Client: What is the target, and where is its site?

Consultant: It is a gene transfer agent family protein from Hyphomicrobiales. The site combines helices, a short stretch of strand and a loop near the C-terminus.

Client: The target sequence is: MMRDARIEQPFGDGIYPFRLGYGQITELQEKCDCGPMRLLSRLQSGDWKIEDVFETVRIGLIGGGMEPKEALKLAGRYVKERPPLESHPLALAIVFAGLAGAPDETVGE

The starting binder, a nanobody, is: QLQLVESGGGLVQAGGSMRLSCAASRNIRRYIMGWHRQAPGKQRELVAKILLDLTNYADSVKGRFTISRDNTKNTVYLQMNSLKVEDTAVYYCAAEHILRQKEYWGQGTQVTVSS

Predicted structure:
């Protein structure tokens, strides 16, 4: 699978797939009240809101295949109930991958 | 793994302009690329960073410095205009891998702004 938006990353109690397909990006835009490029900008610049991190992780889990209720519970436990800075790097990576493809290290690229 | 080589530094009069280049040994698309500087006796500070086309600047250089990149050459630039004596420092190119959060640094290039 080349250039897929899917990434597998440690989160909470395990390793999970995250993916922002078109439907996930649409929902994320609605939840964060901005386009995905603006969201990436907020995450990079430090102007992000805690909802930017939470919704990115939750919706990313759903796009990666997790059931919505399970994603809500997992993101609640490991994002809402913990310092948001712990999940900020994951949120940045999820949005980046959704816009630009998975950031894998490829020789010669 | 990733190697970064800065060039373009030197001596310039206050009010002048200078362009720094940072050549990377591999594709830079998946990295947060940045410029940092360290004046004598001071801590290294962020000057500018870029991810895709998204740029961020330190307040002290905003409006005077521009970071850009050329993905076909795996090169990042720092255009420095309206230079001040307080911009005198060693300028370092840095790269941070977005997933692994590993940092790579260049050797630095000296910029000296004379009055």
């Amino acid at each position: 699978m080349m250039r897929d938006a899917r990434i597998e990353q440690p989160f909470g109690d395990g390793i999970y797939p995250f993916r922002l397909g078109y439907g996930q990006i649409t929902e994320l835009q609605e939840k964060c009240d901005c386009g995905p490029m603006r969201l990436l900008s907020r995450l990079q610049s430090g102007d992000w809101k805690i909802e930017d991190v939470f919704e990115t992780v939750r919706i990313g889990l759903i796009g990666g295949g997790m059931e919505p209720k399970e994603a809500l519970k997992l993101a609640g436990r490991y994002v809402k109930e913990r310092p948001p800075l712990e999940s900020h790097p994951l949120a940045l990576a999820i949005v980046f991958a959704g816009l630009a493809g998975a950031p894998d290290e490829t020789v010669g690229e | 793994q990733l190697q970064l080589v800065e060039s373009g530094g030197g001596l310039v009069q206050a009010g002048g302009s200078m362009r720094l280049s940072c050549a990377a040994s591999r594709n830079i698309r998946r990295y947060i690329m940045g410029w940092h500087r360290q004046a004598p006796g001071k801590q290294r500070e962020l000057v500018a960073k870029i991810l895709l086309d998204l740029t961020n600047y330190a307040d002290s250089v905003k409006g005077r410095f521009t970071i850009s990149r050329d993905n076909t050459k795996n090169t990042v630039y720092l255009q420095m205009n309206s230079l001040k004596v307080e911009d005198t420092a060693v300028y370092y190119c840095a790269a941070e891998h977005i997933l692994r959060q590993k940092e790579y640094w260049g050797q630095g290039t000296q910029v000296t702004v004379s009055s």

How should I read the results?

Consultant: Every structure and outcome here is computed, and none is measured. Numbering is sequential along each chain, without an antibody scheme. Each trial changes the best binder so far, called the template, and is compared with it.

Client: Binder L52 rests against target F96. Does L52I weaken or strengthen the grip?

Consultant: It weakens the predicted grip, and no reliable pose emerges. Isoleucine branches closer to the backbone than leucine, which may spoil the fit against the ring.

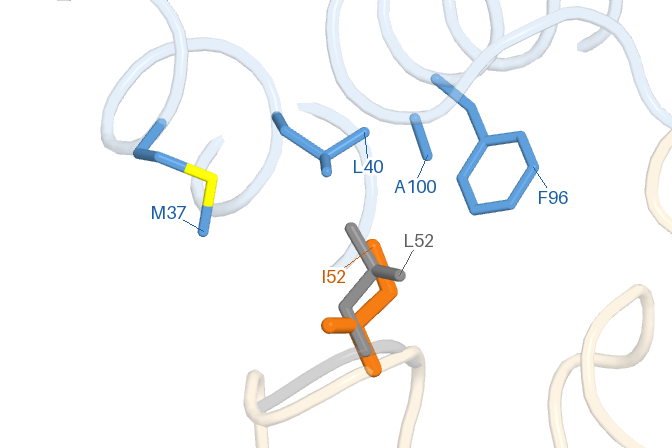
L52I near target F96 and A100, with the old side chain gray, the new one orange and target residues blue. Throughout, dashed lines are the polar contacts of just the one model drawn; the description keeps to bonds found in a majority of the models.

Client: Binder R29 hydrogen-bonds to the target's A100 backbone, close to the like charge of target R3, while binder I98 touches target L92 and F96. How does R29I/I98Y rank against the template?

Consultant: The template is predicted to bind more strongly. The variant cannot be placed confidently, and either a lost hydrogen bond or tyrosine's bulk could be responsible.

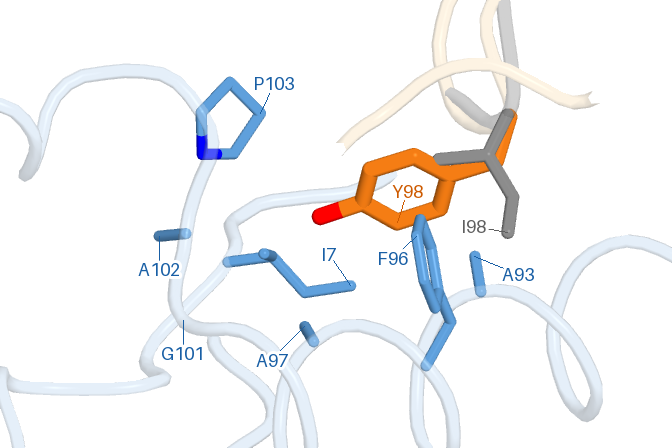
I98Y beside target A93, F96 and P103.

Client: What happens with I98N alone, at that contact with target L92 and F96?

Consultant: Predicted binding deteriorates, leaving the pose uncertain. A polar amide is probably a poor partner for those hydrophobic residues.

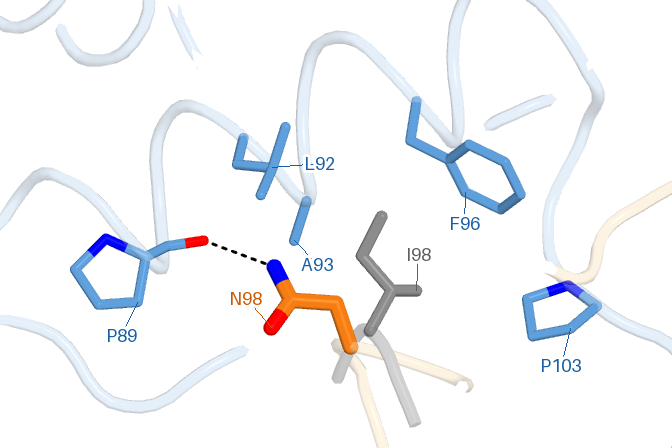
I98N with target L92, A93 and F96.

Client: Binder L51 lies against target L40, Q44 and F96. What does L51N do to affinity?

Consultant: It reduces the computed affinity. There is no trustworthy pose, but asparagine plausibly covers this largely oily patch less well.

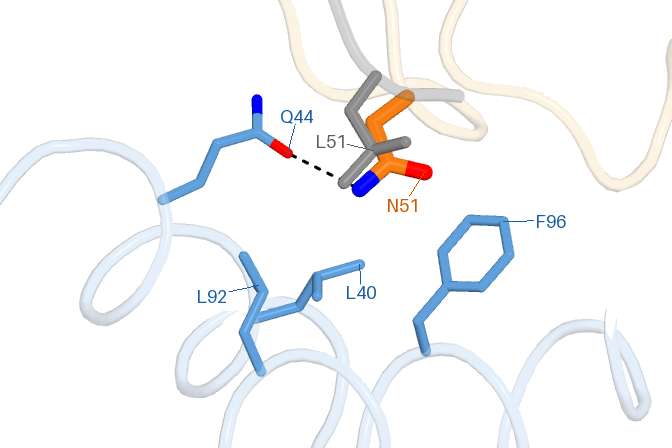
L51N among target L40, Q44 and F96.

Client: Binder N56 hydrogen-bonds to target Q44 and touches S45, while binder R29 holds the target's A100 backbone. True or false: R29S/N56G costs some binding.

Consultant: True, binding is predicted to fall, with no dependable pose. Both side chains shrink and may lose their hydrogen bonds, but their effects cannot be separated.

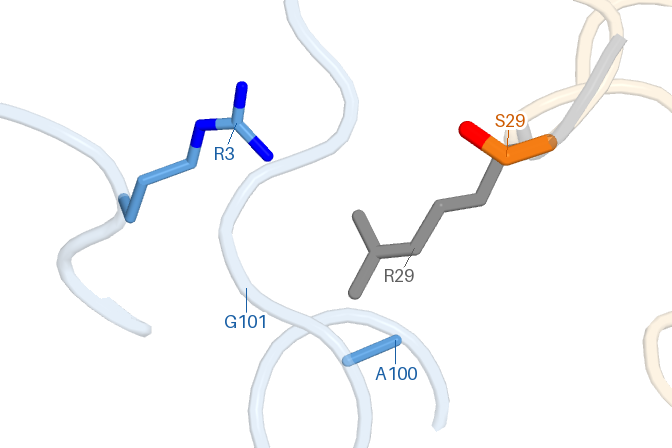
R29S laid onto the earlier design's pose, near target R3, A100 and G101.

Client: Does N56T/I98M loosen or tighten the grip? The old asparagine meets target Q44 and S45, and the isoleucine target L92 and F96.

Consultant: It loosens the modelled grip, and the placement is unresolved. Each change keeps the residue's broad chemistry, so shape may matter at one or both positions.

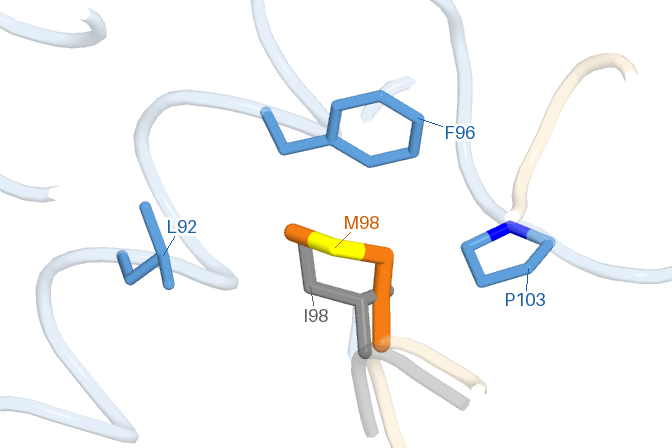
I98M beside target L92, F96 and P103.

Client: Rank L51Y against the template. It replaces the leucine touching target L40, Q44 and F96.

Consultant: The template has the stronger predicted binding, and the variant finds no convincing pose. Since asparagine also fares worse, this position seems to need both hydrophobicity and moderate size.

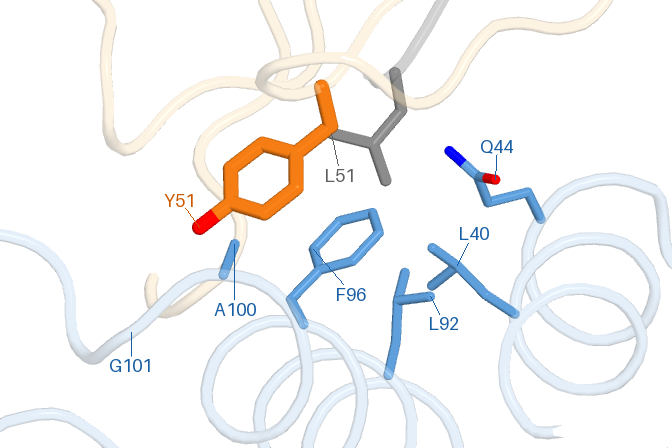
L51Y among target L40, Q44, L92 and F96.

Client: What happens when N56L replaces the amide that meets target Q44 and S45?

Consultant: Binding is expected to deteriorate. The new contacts are uncertain, but leucine probably suits these polar neighbours poorly. The starting design remains the template.

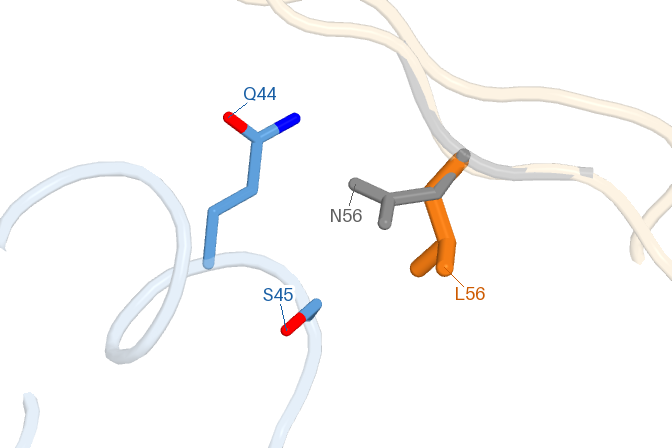
N56L laid onto the earlier design's pose, beside target Q44 and S45.

Client: Binder E96, in CDR3, makes no consistent contact with the target. What does E96L do to affinity?

Consultant: It raises the predicted affinity, so E96L joins the template. Leucine makes no consistent contact either, so the contacts do not explain the gain. An effect on the loop's shape or charge is possible.

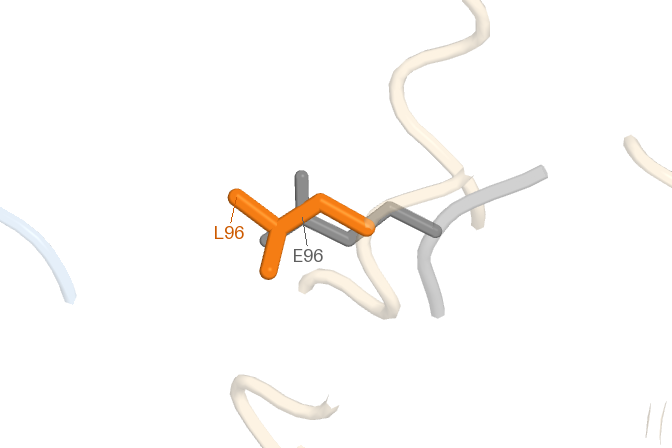
E96L, with no target residue close enough to be drawn.

Client: Binder I50 grazes target Q44. Binder L54 covers target M37, L40 and S41, with a backbone hydrogen bond to Q44. True or false: I50Y/L54H sacrifices binding.

Consultant: True, and the predicted loss is large, with no credible pose. Histidine may suit the greasy patch poorly, or tyrosine may distort CDR2.

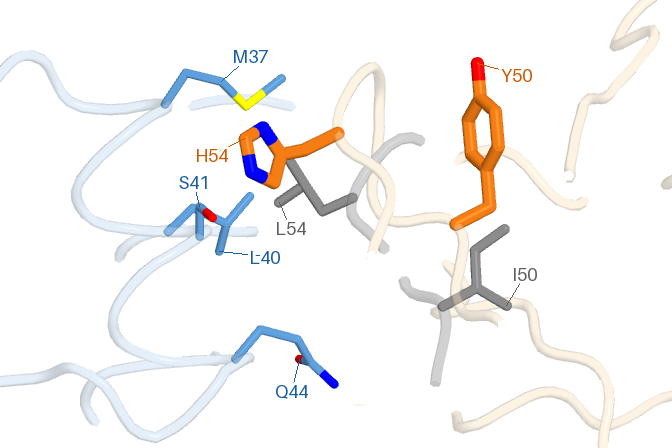
I50Y/L54H with target M37, L40, S41 and Q44.

Client: In this template, binder I98 touches target A93 and F96. Does I98V weaken or strengthen the grip?

Consultant: Neither, the computed grip is essentially unchanged, and the template keeps isoleucine. Valine retains both contacts, and binder L99 gains one with target A93. A compact, branched hydrophobic residue seems sufficient.

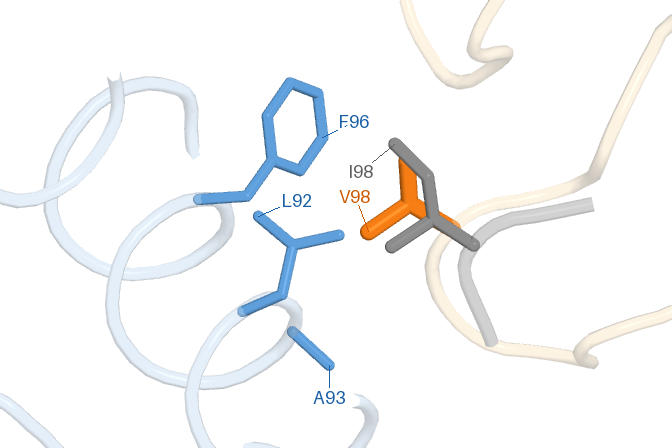
I98V beside target L92, A93 and F96.

Client: Binder I98 meets target A93 and F96, and binder L99 leans on target P103. Which binds more strongly, I98F/L99V or the template?

Consultant: The template, by a wide predicted margin. The variant has no reliable placement. Phenylalanine may crowd the helix, or valine may fall short of the proline.

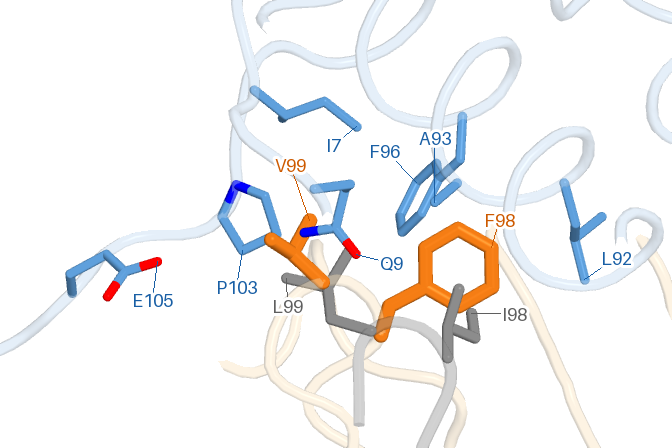
I98F/L99V near target I7, A93, F96 and P103.

Client: Binder R30 touches target P103, while binder N56 hydrogen-bonds to target Q44 and touches S45. What happens with R30S/N56D?

Consultant: Predicted binding improves greatly, and both changes enter the template. Binder S30 sits against target P103 and D104 and hydrogen-bonds to the D104 backbone. Binder D56 keeps target S45 but loses the Q44 bond. Binder R29 now presses against target F96 and R3, despite the latter's like charge. Small serine may let CDR1 settle closer, though neither change is tested alone.

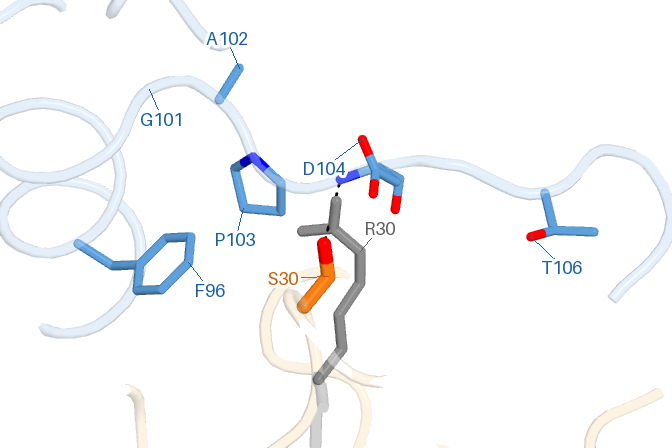
R30S beside target A102, P103 and D104.

Client: Besides touching target R3 and F96, binder R29 now forms a salt bridge with target D104 and hydrogen bonds to the backbone of A100, G101 and A102. Binder Y104 hydrogen-bonds to target E109. What does R29S/Y104W do to affinity?

Consultant: It reduces the predicted affinity, so the template stays. Serine only brushes target F96, tryptophan lies against target V107, and binder L52 gains target M37. The added packing probably cannot repay the polar bonds lost at the two positions.

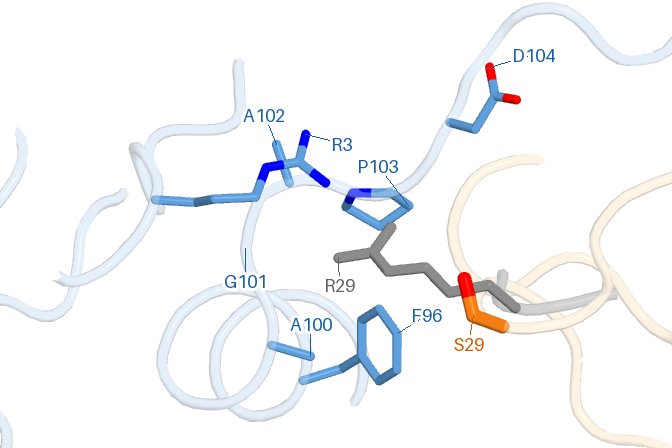
R29S with target R3, F96, A100 and D104.

Client: Binder L99 nestles among target I7, Q9, P103 and E105. True or false: L99R costs binding.

Consultant: True, modelled binding drops sharply, and no clear pose remains. Despite the nearby glutamate, this niche appears to favor a hydrophobic residue over a long, charged one.

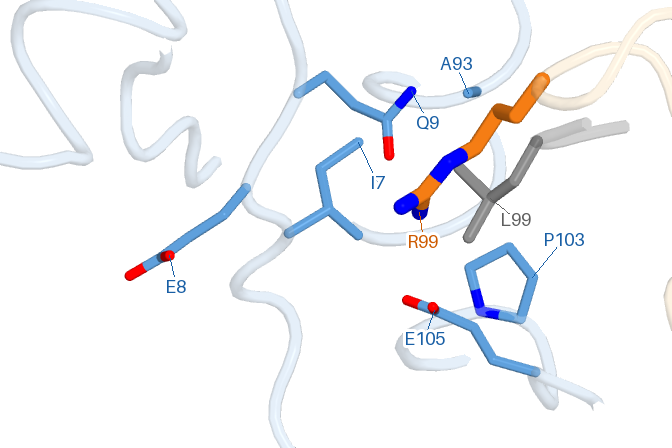
L99R laid onto the earlier design's pose, among target I7, Q9, P103 and E105.

Client: Binder D56 touches target S45, and binder L99 fills that same niche. Does D56L/L99N strengthen or weaken the grip?

Consultant: It greatly weakens the predicted grip, leaving the contacts uncertain. It puts an oily residue at a polar spot and a polar residue at a partly oily one, and either mismatch could contribute.

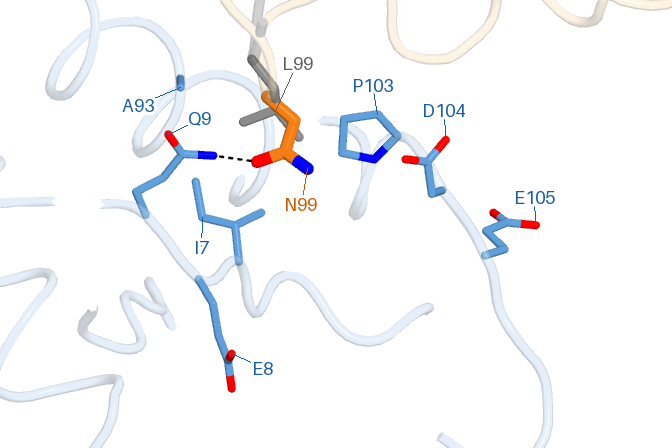
L99N among target I7, Q9, P103 and E105.

Client: Binder R26 and Y31 only skim target T106 and E109, respectively. Rank R26T/Y31F against the template.

Consultant: They look equivalent in the predictions, so the template stands. Threonine has no lasting contact, phenylalanine touches target V107, and binder R100 gains packing against target E105. These peripheral positions seem tolerant.

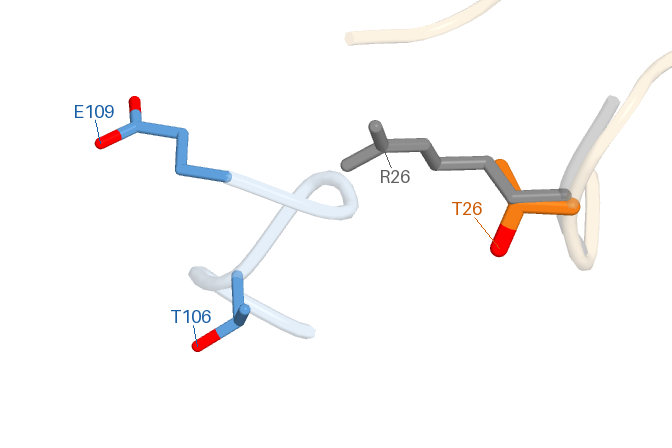
R26T near target T106 and E109.

Client: Which design is best overall?

Consultant: The one carrying R30S/N56D/E96L. Its predicted binding is far better than the starting design's, and its interface is modelled with moderate confidence.

Its sequence is: QLQLVESGGGLVQAGGSMRLSCAASRNIRSYIMGWHRQAPGKQRELVAKILLDLTDYADSVKGRFTISRDNTKNTVYLQMNSLKVEDTAVYYCAALHILRQKEYWGQGTQVTVSS

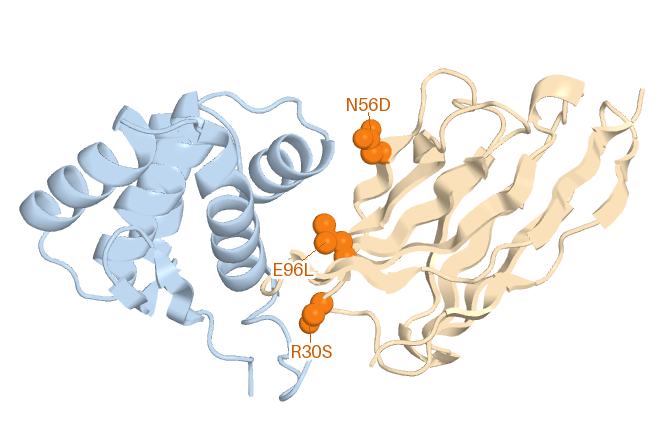
The final complex, with the target pale blue, the binder pale orange and side chains that differ from the start as orange spheres.

Client: What does this target want from a binder?

Consultant: The predictions favor a hydrophobic centre with polar edges. Binder leucines 51, 52 and 54 cover the helical surface around target M37, L40 and F96. Isoleucine or valine at binder 98 also meets target F96, and leucine at 99 fits between target I7 and P103.

Around that centre, they favor binder R29 and a small S30 bonding to the target loop from A100 to D104, together with a short polar residue at 56, aspartate in the best design. Leucine is preferred over glutamate at binder 96, apparently indirectly.

They argue against asparagine or tyrosine at binder 51, isoleucine at 52, leucine at 56, asparagine at 98 and arginine at 99. Aromatics at 98 and replacements for R29 or L54 also look risky, although that evidence comes only from paired changes.